The target is a winged helix-turn-helix transcriptional regulator from Candidatus Naiadarchaeales.

Target sequence: MKYKLAEKLGKREKNIIKFLKENSGSCSLTSIRKYSGIPNTTLHRIIRKLERMNMILTIKVKKIRVIILAK

Starting nanobody (VHH), numbered sequentially along the chain, as is the target: QVQLVESGGGVVQPGRSLRLSCAASGSGYRIIPMGWYRQAPGKQRELVASIDLDSGSTNYADSVKGRFTISRDNSKNTMYLQMNSLKPEDTAVYYCYAVGQFRNSRGRIAFALYWGQGTQVTVSS

Modelled complex:
Amino acid sequence: MKYKLAEKLGKREKNIIKFLKENSGSCSLTSIRKYSGIPNTTLHRIIRKLERMNMILTIKVKKIRVIILAK
Amino acid sequence: QVQLVESGGGVVQPGRSLRLSCAASGSGYRIIPMGWYRQAPGKQRELVASIDLDSGSTNYADSVKGRFTISRDNSKNTMYLQMNSLKPEDTAVYYCYAVGQFRNSRGRIAFALYWGQGTQVTVSS
Repeated sequence: MKYKLAEKLGKREKNIIKFLKENSGSCSLTSIRKYSGIPNTTLHRIIRKLERMNMILTIKVKKIRVIILAK
Repeated sequence: QVQLVESGGGVVQPGRSLRLSCAASGSGYRIIPMGWYRQAPGKQRELVASIDLDSGSTNYADSVKGRFTISRDNSKNTMYLQMNSLKPEDTAVYYCYAVGQFRNSRGRIAFALYWGQGTQVTVSS
């Protein structure tokens, strides 16, 4: 069985984590997109990476995606 | 603040069943999803099952589909994980989680993630 080595955070990922901390630990995906200016496809890849690292959780609230700090 | 109290873990033989419970308490918030993560020795914490309390949608890890069922008791803010056909690879500490909706100090809707302390499940001959 193969396992992944620990992934490192890039500047974009760190900025997203900082933004979440500044906003009581959660933000809509739309708010993150507006704040960061990151294109949709790149942002989705970053969100999946942060989820794999157990740093965030994504939920839906009435069709709105909300990103929450895991810690 | 939300407090989560887990119960139901234990040691069982392969092929047997266990039912985990997670009771949520607290005030000033609304719980949206709840679910279970597990962490085996030397491995990362992984999602096992979740239930969205607004939509009723459930989600399961591929490794547990067809064997585990997540459910809730609407009257008690309690969530259950029925674990059937247990295998040695299911051995882990199981953590309940919940997401609570609250209004922050600026009057905006925010969400927080809460964890239980974990309950050990051991599947061994």

Structures and outcomes here are computed rather than measured, and each change in binding reflects how a structure prediction model rates the variant's interface.

## Step 1: P33R and F111Y

Mutating the binder at P33R in CDR1 and F111Y in CDR3 gives a variant that comes out ahead in the prediction. P33 rests against target I59, whereas the longer, polar R33 hydrogen bonds to the backbone of target K60. Y111 does what the phenylalanine did: its backbone hydrogen bonds to target S26, and it lies against the strand residues S26, V61, V66 and I68.

Elsewhere, binder F102 meets target S24, and target I68 gains binder L113 as a neighbor while losing V99. The new hydrogen bond may help, but neither mutation can be credited alone. Both are carried forward in the template, the best design so far.

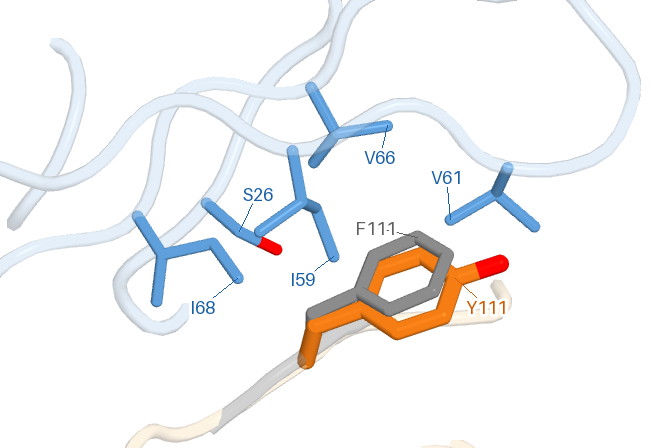
F111Y beside target S26, I59, V61, V66 and I68, with the old side chain gray, the new one orange and the target's residues blue. These views use one predicted model apiece and draw its polar contacts as dashes; the description keeps to bonds found in a majority of the models.

## Step 2: Y111K and L113P

The calculation strongly disfavors Y111K with L113P, both in CDR3. In the template, Y111 covers the patch around target V61, V66 and I68, and L113 lies against target L57, I68 and A70. The variant cannot be placed reliably on the target. Lysine brings charge to a largely hydrophobic surface, and proline constrains the backbone, so either could be responsible. The template stays.

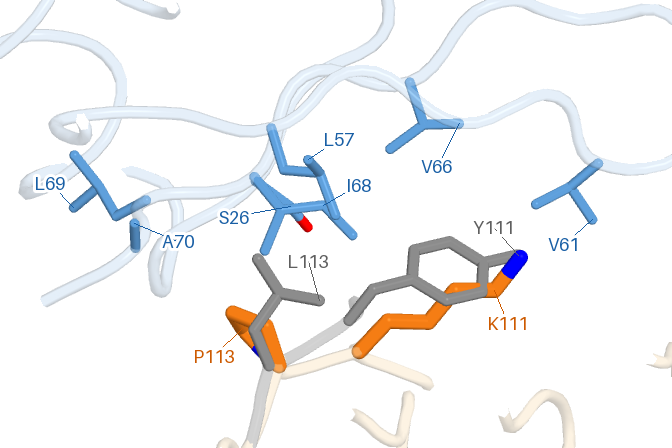
Y111K and L113P laid onto the template's pose, near target S26, L57, V66, I68 and A70.

## Step 3: R33Y

R33Y comes out about level with the template in the prediction. Tyrosine keeps the hydrogen bond to the backbone of target K60 and adds contact with target I59. Binder V99 regains target I68, while L113 loses it and F102 leaves target S24. Position 33 apparently does not need a positive charge. R33 is retained.

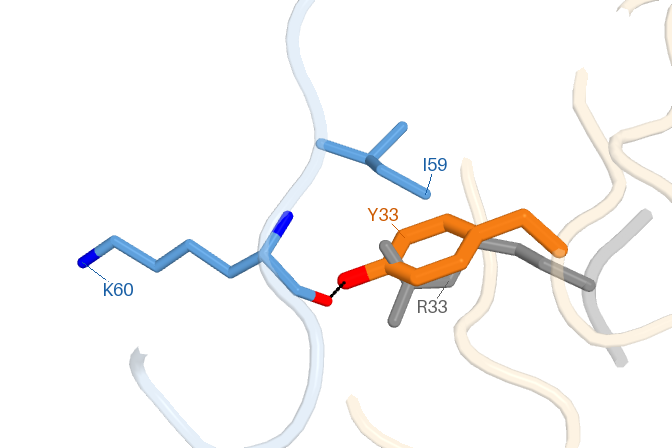
R33Y next to target I59 and K60.

## Step 4: L113Q

With L113Q, the design moves ahead in the prediction. Glutamine preserves the leucine's contacts with target L57, I68 and A70, extends to L69, and hydrogen bonds to the backbone of I68 and L69. Binder V99 also recovers its contact with target I68.

Although the surrounding side chains are hydrophobic, the target strand offers polar backbone groups that leucine cannot use. A neutral amide can both donate and accept hydrogen bonds, which probably explains the gain. Q113 joins the template.

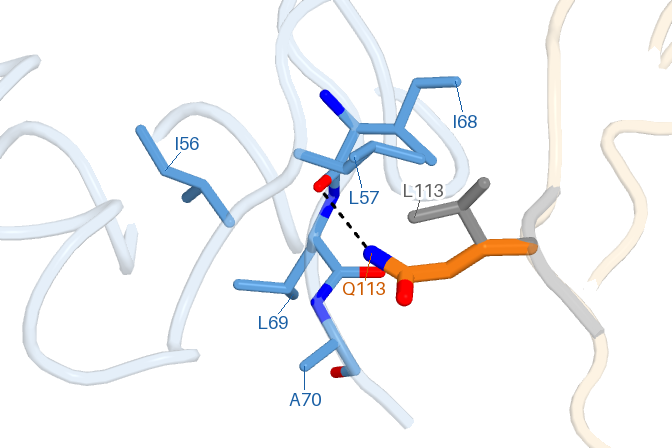
L113Q among target I56, L57, I68, L69 and A70.

## Step 5: N104L and Y111N

Together, the CDR3 mutations N104L and Y111N fall far behind in the prediction. In the template, N104 touches and hydrogen bonds to S24 in a target loop. Leucine has no polar side-chain group to offer there, and asparagine at 111 is too small and polar to cover target V61, V66 and I68 as a ring does. No dependable binding pose emerges to separate these possible causes, and both mutations are dropped.

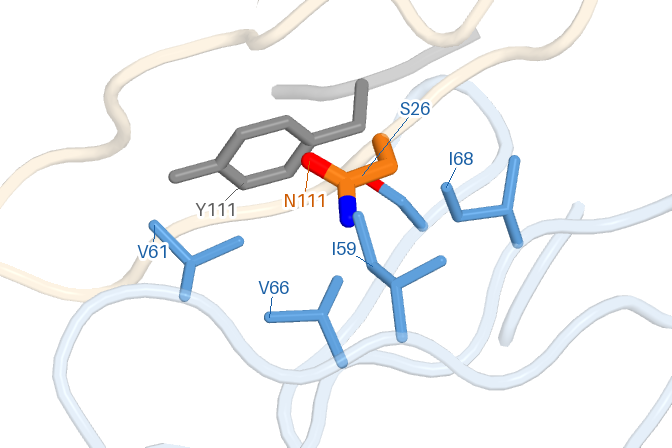
Y111N overlaid on the template's pose, with target S26, I59, V61, V66 and I68.

## Step 6: V99I

The calculation neither favors nor disfavors V99I in CDR3. Valine touches target I59 and I68, while the slightly larger isoleucine touches only I68. Binder Q113 gains a hydrogen bond to the backbone of target K71.

The hydrogen bond from binder R33 to target K60 disappears. So do two framework interactions: binder Q44's contact with target R52, and binder R45's hydrogen bond to target N54. The level outcome suggests that none of these is indispensable. The template keeps V99.

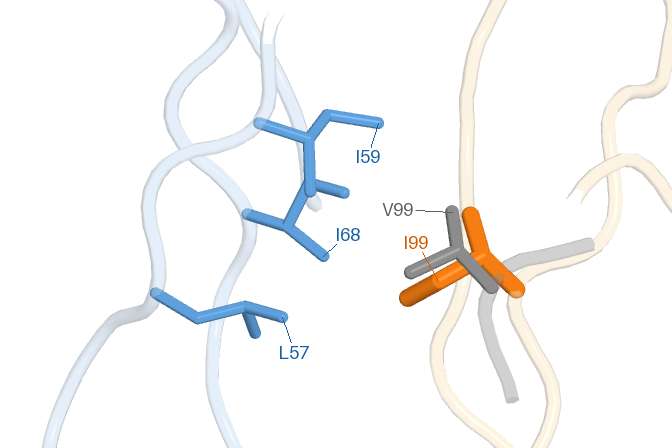
V99I beside target L57, I59 and I68.

## Step 7: V99L

V99L is heavily disfavored by the calculation. Leucine holds on to target I59 but loses I68, and the binder shifts on the target. Framework Q44 leaves target R52, and R45 comes away from target N54 altogether.

Leucine and isoleucine are the same size, so shape is the likelier issue. Valine and isoleucine both branch at the beta carbon, next to the backbone, while leucine branches farther out and may not fit the original pose. V99 remains.

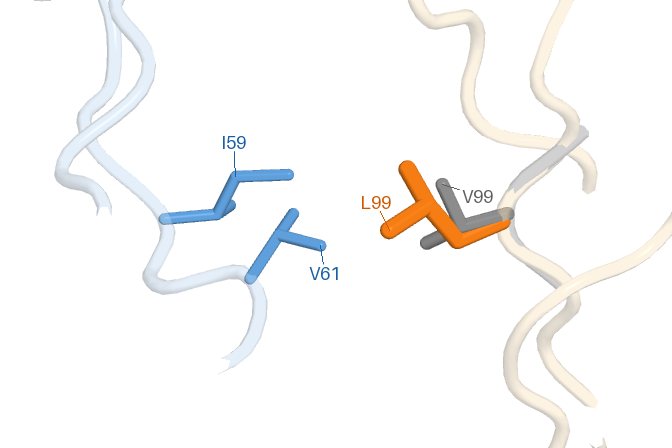
V99L near target I59 and V61, with the old binder laid onto the new pose.

## Step 8: Y111I and Q113K

Pairing Y111I with Q113K leaves the design far behind in the prediction. Isoleucine is hydrophobic but lacks the flat ring that spans target S26, V61, V66 and I68. Lysine can donate hydrogen bonds but cannot accept them, so it is an incomplete substitute for glutamine beside the backbone of target I68 and L69. With no trustworthy pose for the variant, both explanations are tentative. The template is unchanged.

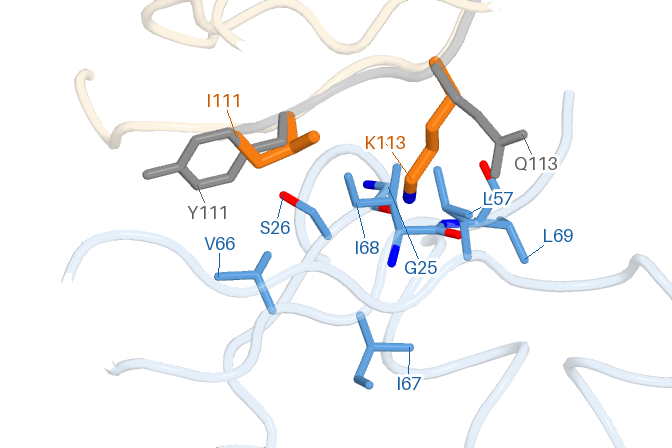
Y111I and Q113K placed on the template's pose, near target S26, L57, V66, I68 and L69.

## Step 9: Q113W

Q113W comes out behind in the prediction. Tryptophan still touches target L57, I68 and A70, reaches N54 and I56, and forms a backbone-to-backbone hydrogen bond with target K71. Binder R33 also picks up target I59. However, the contact with target L69 and the hydrogen bonds to the backbone of I68 and L69 are gone. Broader contact does not seem to make up for glutamine's polar fit, so Q113 stays.

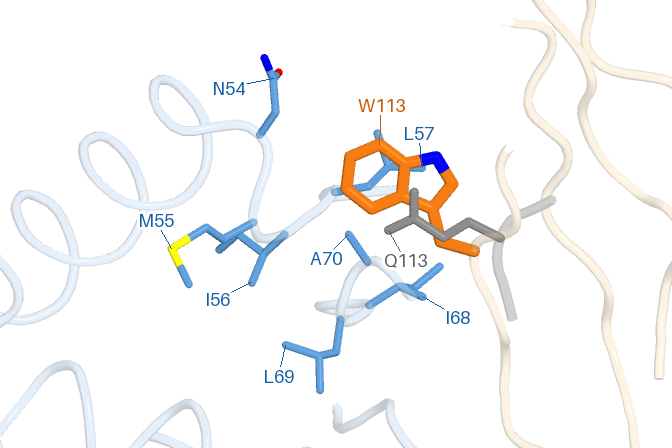
Q113W with target N54, I56, L57, I68, L69 and A70.

## Step 10: Q113E

For Q113E, the calculation is sharply unfavorable. The model no longer settles on a convincing complex. Glutamate has nearly the shape of glutamine, but its charged side chain cannot donate a hydrogen bond to a backbone carbonyl along target I68 and L69. Burying that charge beside target L57 and I68 is probably costly too, which would explain why leucine is tolerated here although it also lacks a donor. The mutation is discarded.

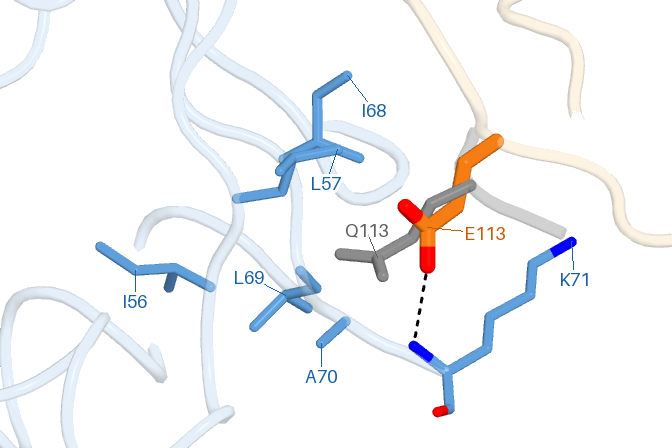
Q113E alongside target L57, I68, L69, A70 and K71.

## Step 11: F102P and N104D

The CDR3 pair F102P and N104D lands behind the template in the prediction. Before the change, F102 and N104 both touch target S24, and N104 hydrogen bonds to it. Afterward, neither position keeps a consistent contact with the target, and binder I109 meets target S26 and C27. This suggests a rearranged loop, though the pair alone cannot show which mutation causes it. The template stands.

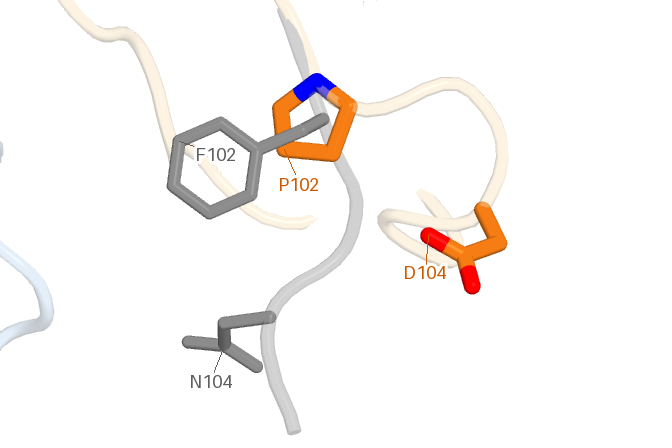
F102P and N104D with the old binder laid onto the new pose, and no target residue close enough to draw.

## Step 12: A110L and Y111F

A110L combined with Y111F in CDR3 is strongly disfavored by the calculation. In the template, A110 only grazes target S24 and S26, next to where the backbone of Y111 bonds to S26. The variant's placement is too uncertain to read contacts from. Phenylalanine makes the same contacts as tyrosine in the starting design, so crowding by leucine is a reasonable suspicion, but A110L is not tested alone. Neither mutation is kept.

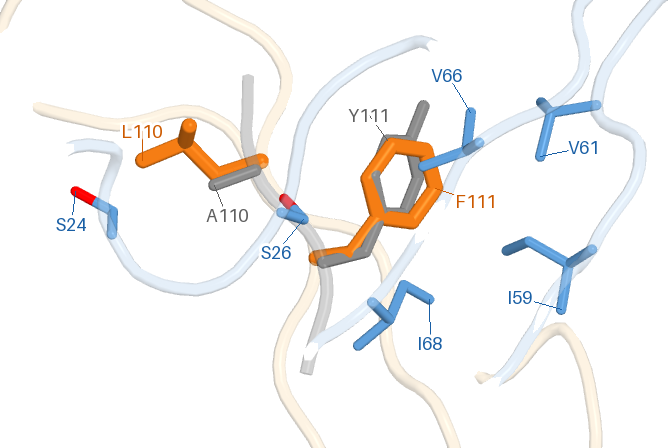
A110L and Y111F near target S24, S26, V61, V66 and I68.

## Step 13: N104D

On its own, N104D comes out ahead in the prediction. Aspartate touches and hydrogen bonds to target S24 just as asparagine does, so the contacts do not explain the gain. A carboxylate may be a better acceptor for the serine, or may suit a target rich in lysine and arginine.

The result also points to F102P, alone or in combination, as the problem in step 11. Since F102 loses its contact in step 3 at no net cost, proline's effect on loop shape is a plausible cause. D104 enters the template.

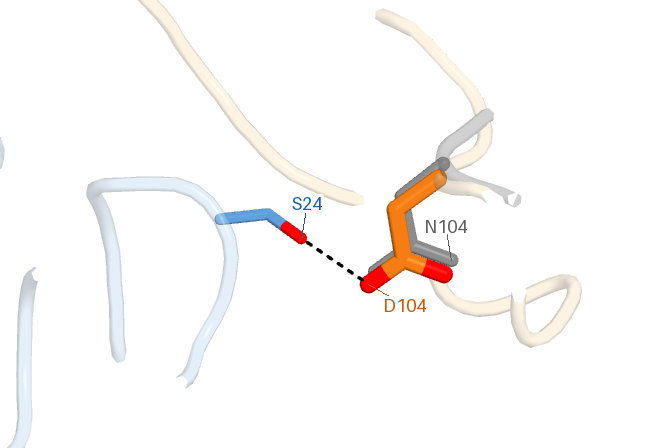
N104D next to target S24.

## Step 14: R33W

R33W puts the design far behind in the prediction. Tryptophan rests on target I59 without the hydrogen bond to the K60 backbone that arginine and tyrosine make. Binder R45 leaves target N54, and F102 leaves target S24. New contacts link binder I32 to target V61, binder Q113 to target K71, and binder Q44 to the backbone of target R52.

Step 6 loses the K60 bond with little effect, so its absence is unlikely to be the whole explanation. The bulky indole may disturb how the binder seats. R33 stays.

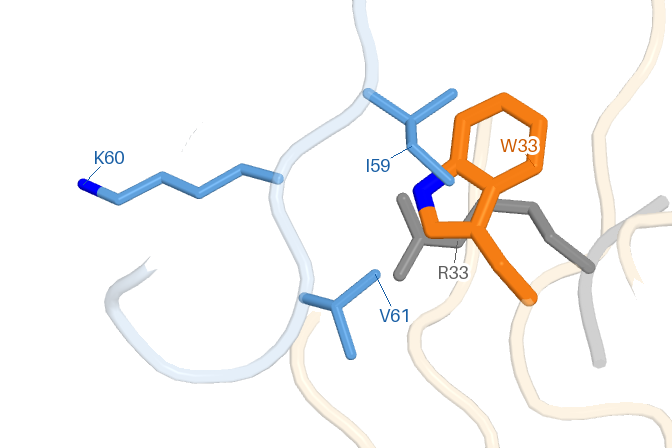
R33W beside target I59, K60 and V61.

## Step 15: Y97R and F102I

The calculation heavily disfavors Y97R with F102I. Both replace CDR3 rings: Y97 lies against target L57, and F102 against target S24. Arginine would put a charge beside a hydrophobic strand residue, while isoleucine could alter the loop's fit. The model finds no reliable arrangement that would distinguish these effects, and the template is retained.

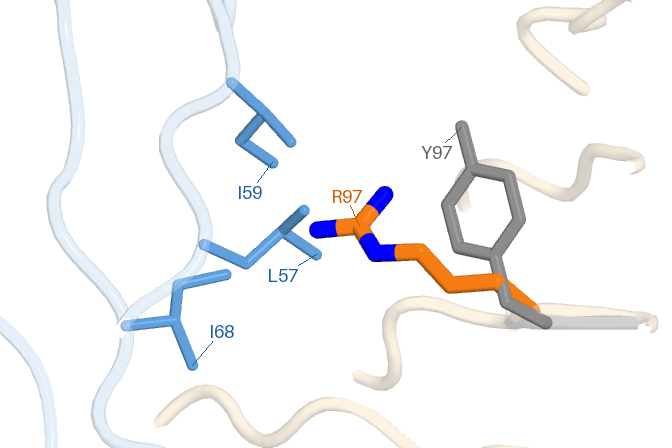
Y97R superimposed on the template's pose, near target L57, I59 and I68.

## Step 16: Y97R and Y114L

Y97R with Y114L, also in CDR3, trails far behind in the prediction. The template's Y97 contacts target L57, and its Y114 lies against K71, the last residue of the target sequence. Again the binder cannot be positioned with confidence. Y97R is shared with step 15, which makes it a suspect, but each variant also removes another ring. Neither mutation is carried forward.

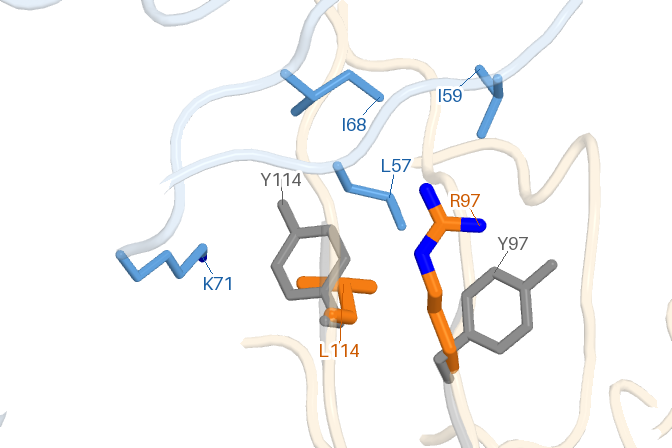
Y97R and Y114L laid onto the template's pose, with target L57, I59, I68 and K71.

## The resulting design

The best design is the template from step 13, carrying P33R, N104D, F111Y and L113Q. It comes out far ahead of the starting nanobody in the prediction, and its interface is modelled with confidence.

Final sequence: QVQLVESGGGVVQPGRSLRLSCAASGSGYRIIRMGWYRQAPGKQRELVASIDLDSGSTNYADSVKGRFTISRDNSKNTMYLQMNSLKPEDTAVYYCYAVGQFRDSRGRIAYAQYWGQGTQVTVSS

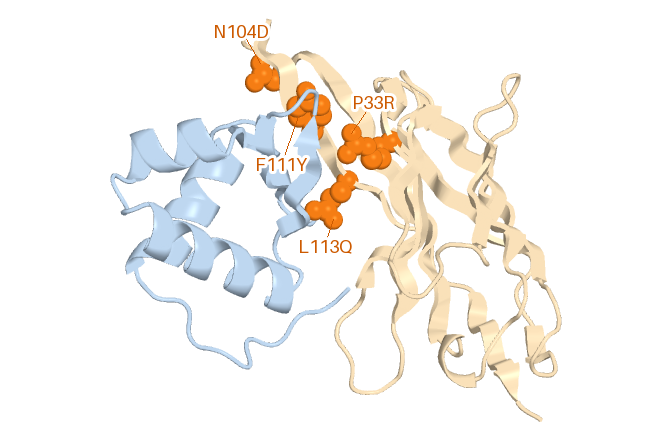
The whole final complex, with the target pale blue, the binder pale orange and the side chains that differ from the start as orange spheres.

## What this target wants

The predictions favor a binder whose CDR3 covers the target's hydrophobic strand residues L57, I59, V61, V66 and I68 while hydrogen bonding to nearby backbone. At binder position 113, they prefer glutamine, whose neutral amide can pair with target I68 and L69. Position 99 suits valine or isoleucine. Aromatic rings at 111 and 97 appear worth keeping, although every attempt to remove them includes another mutation.

Around this core, the predictions favor aspartate at binder 104, facing target S24, and arginine or tyrosine at 33, reaching the backbone of target K60. The final model also places binder Y37 against target L57, Q44 against R52, R45 against N54 and R108 against N23, though these binder positions are never varied.

The clearest things to avoid, according to the calculation, are glutamate or tryptophan at 113, leucine at 99 and tryptophan at 33. Proline at 102 is also implicated, and the evidence against a larger residue at 110 or arginine at 97 is less direct. Across the single mutations, the predictions favor well-matched shape and polar groups over added bulk.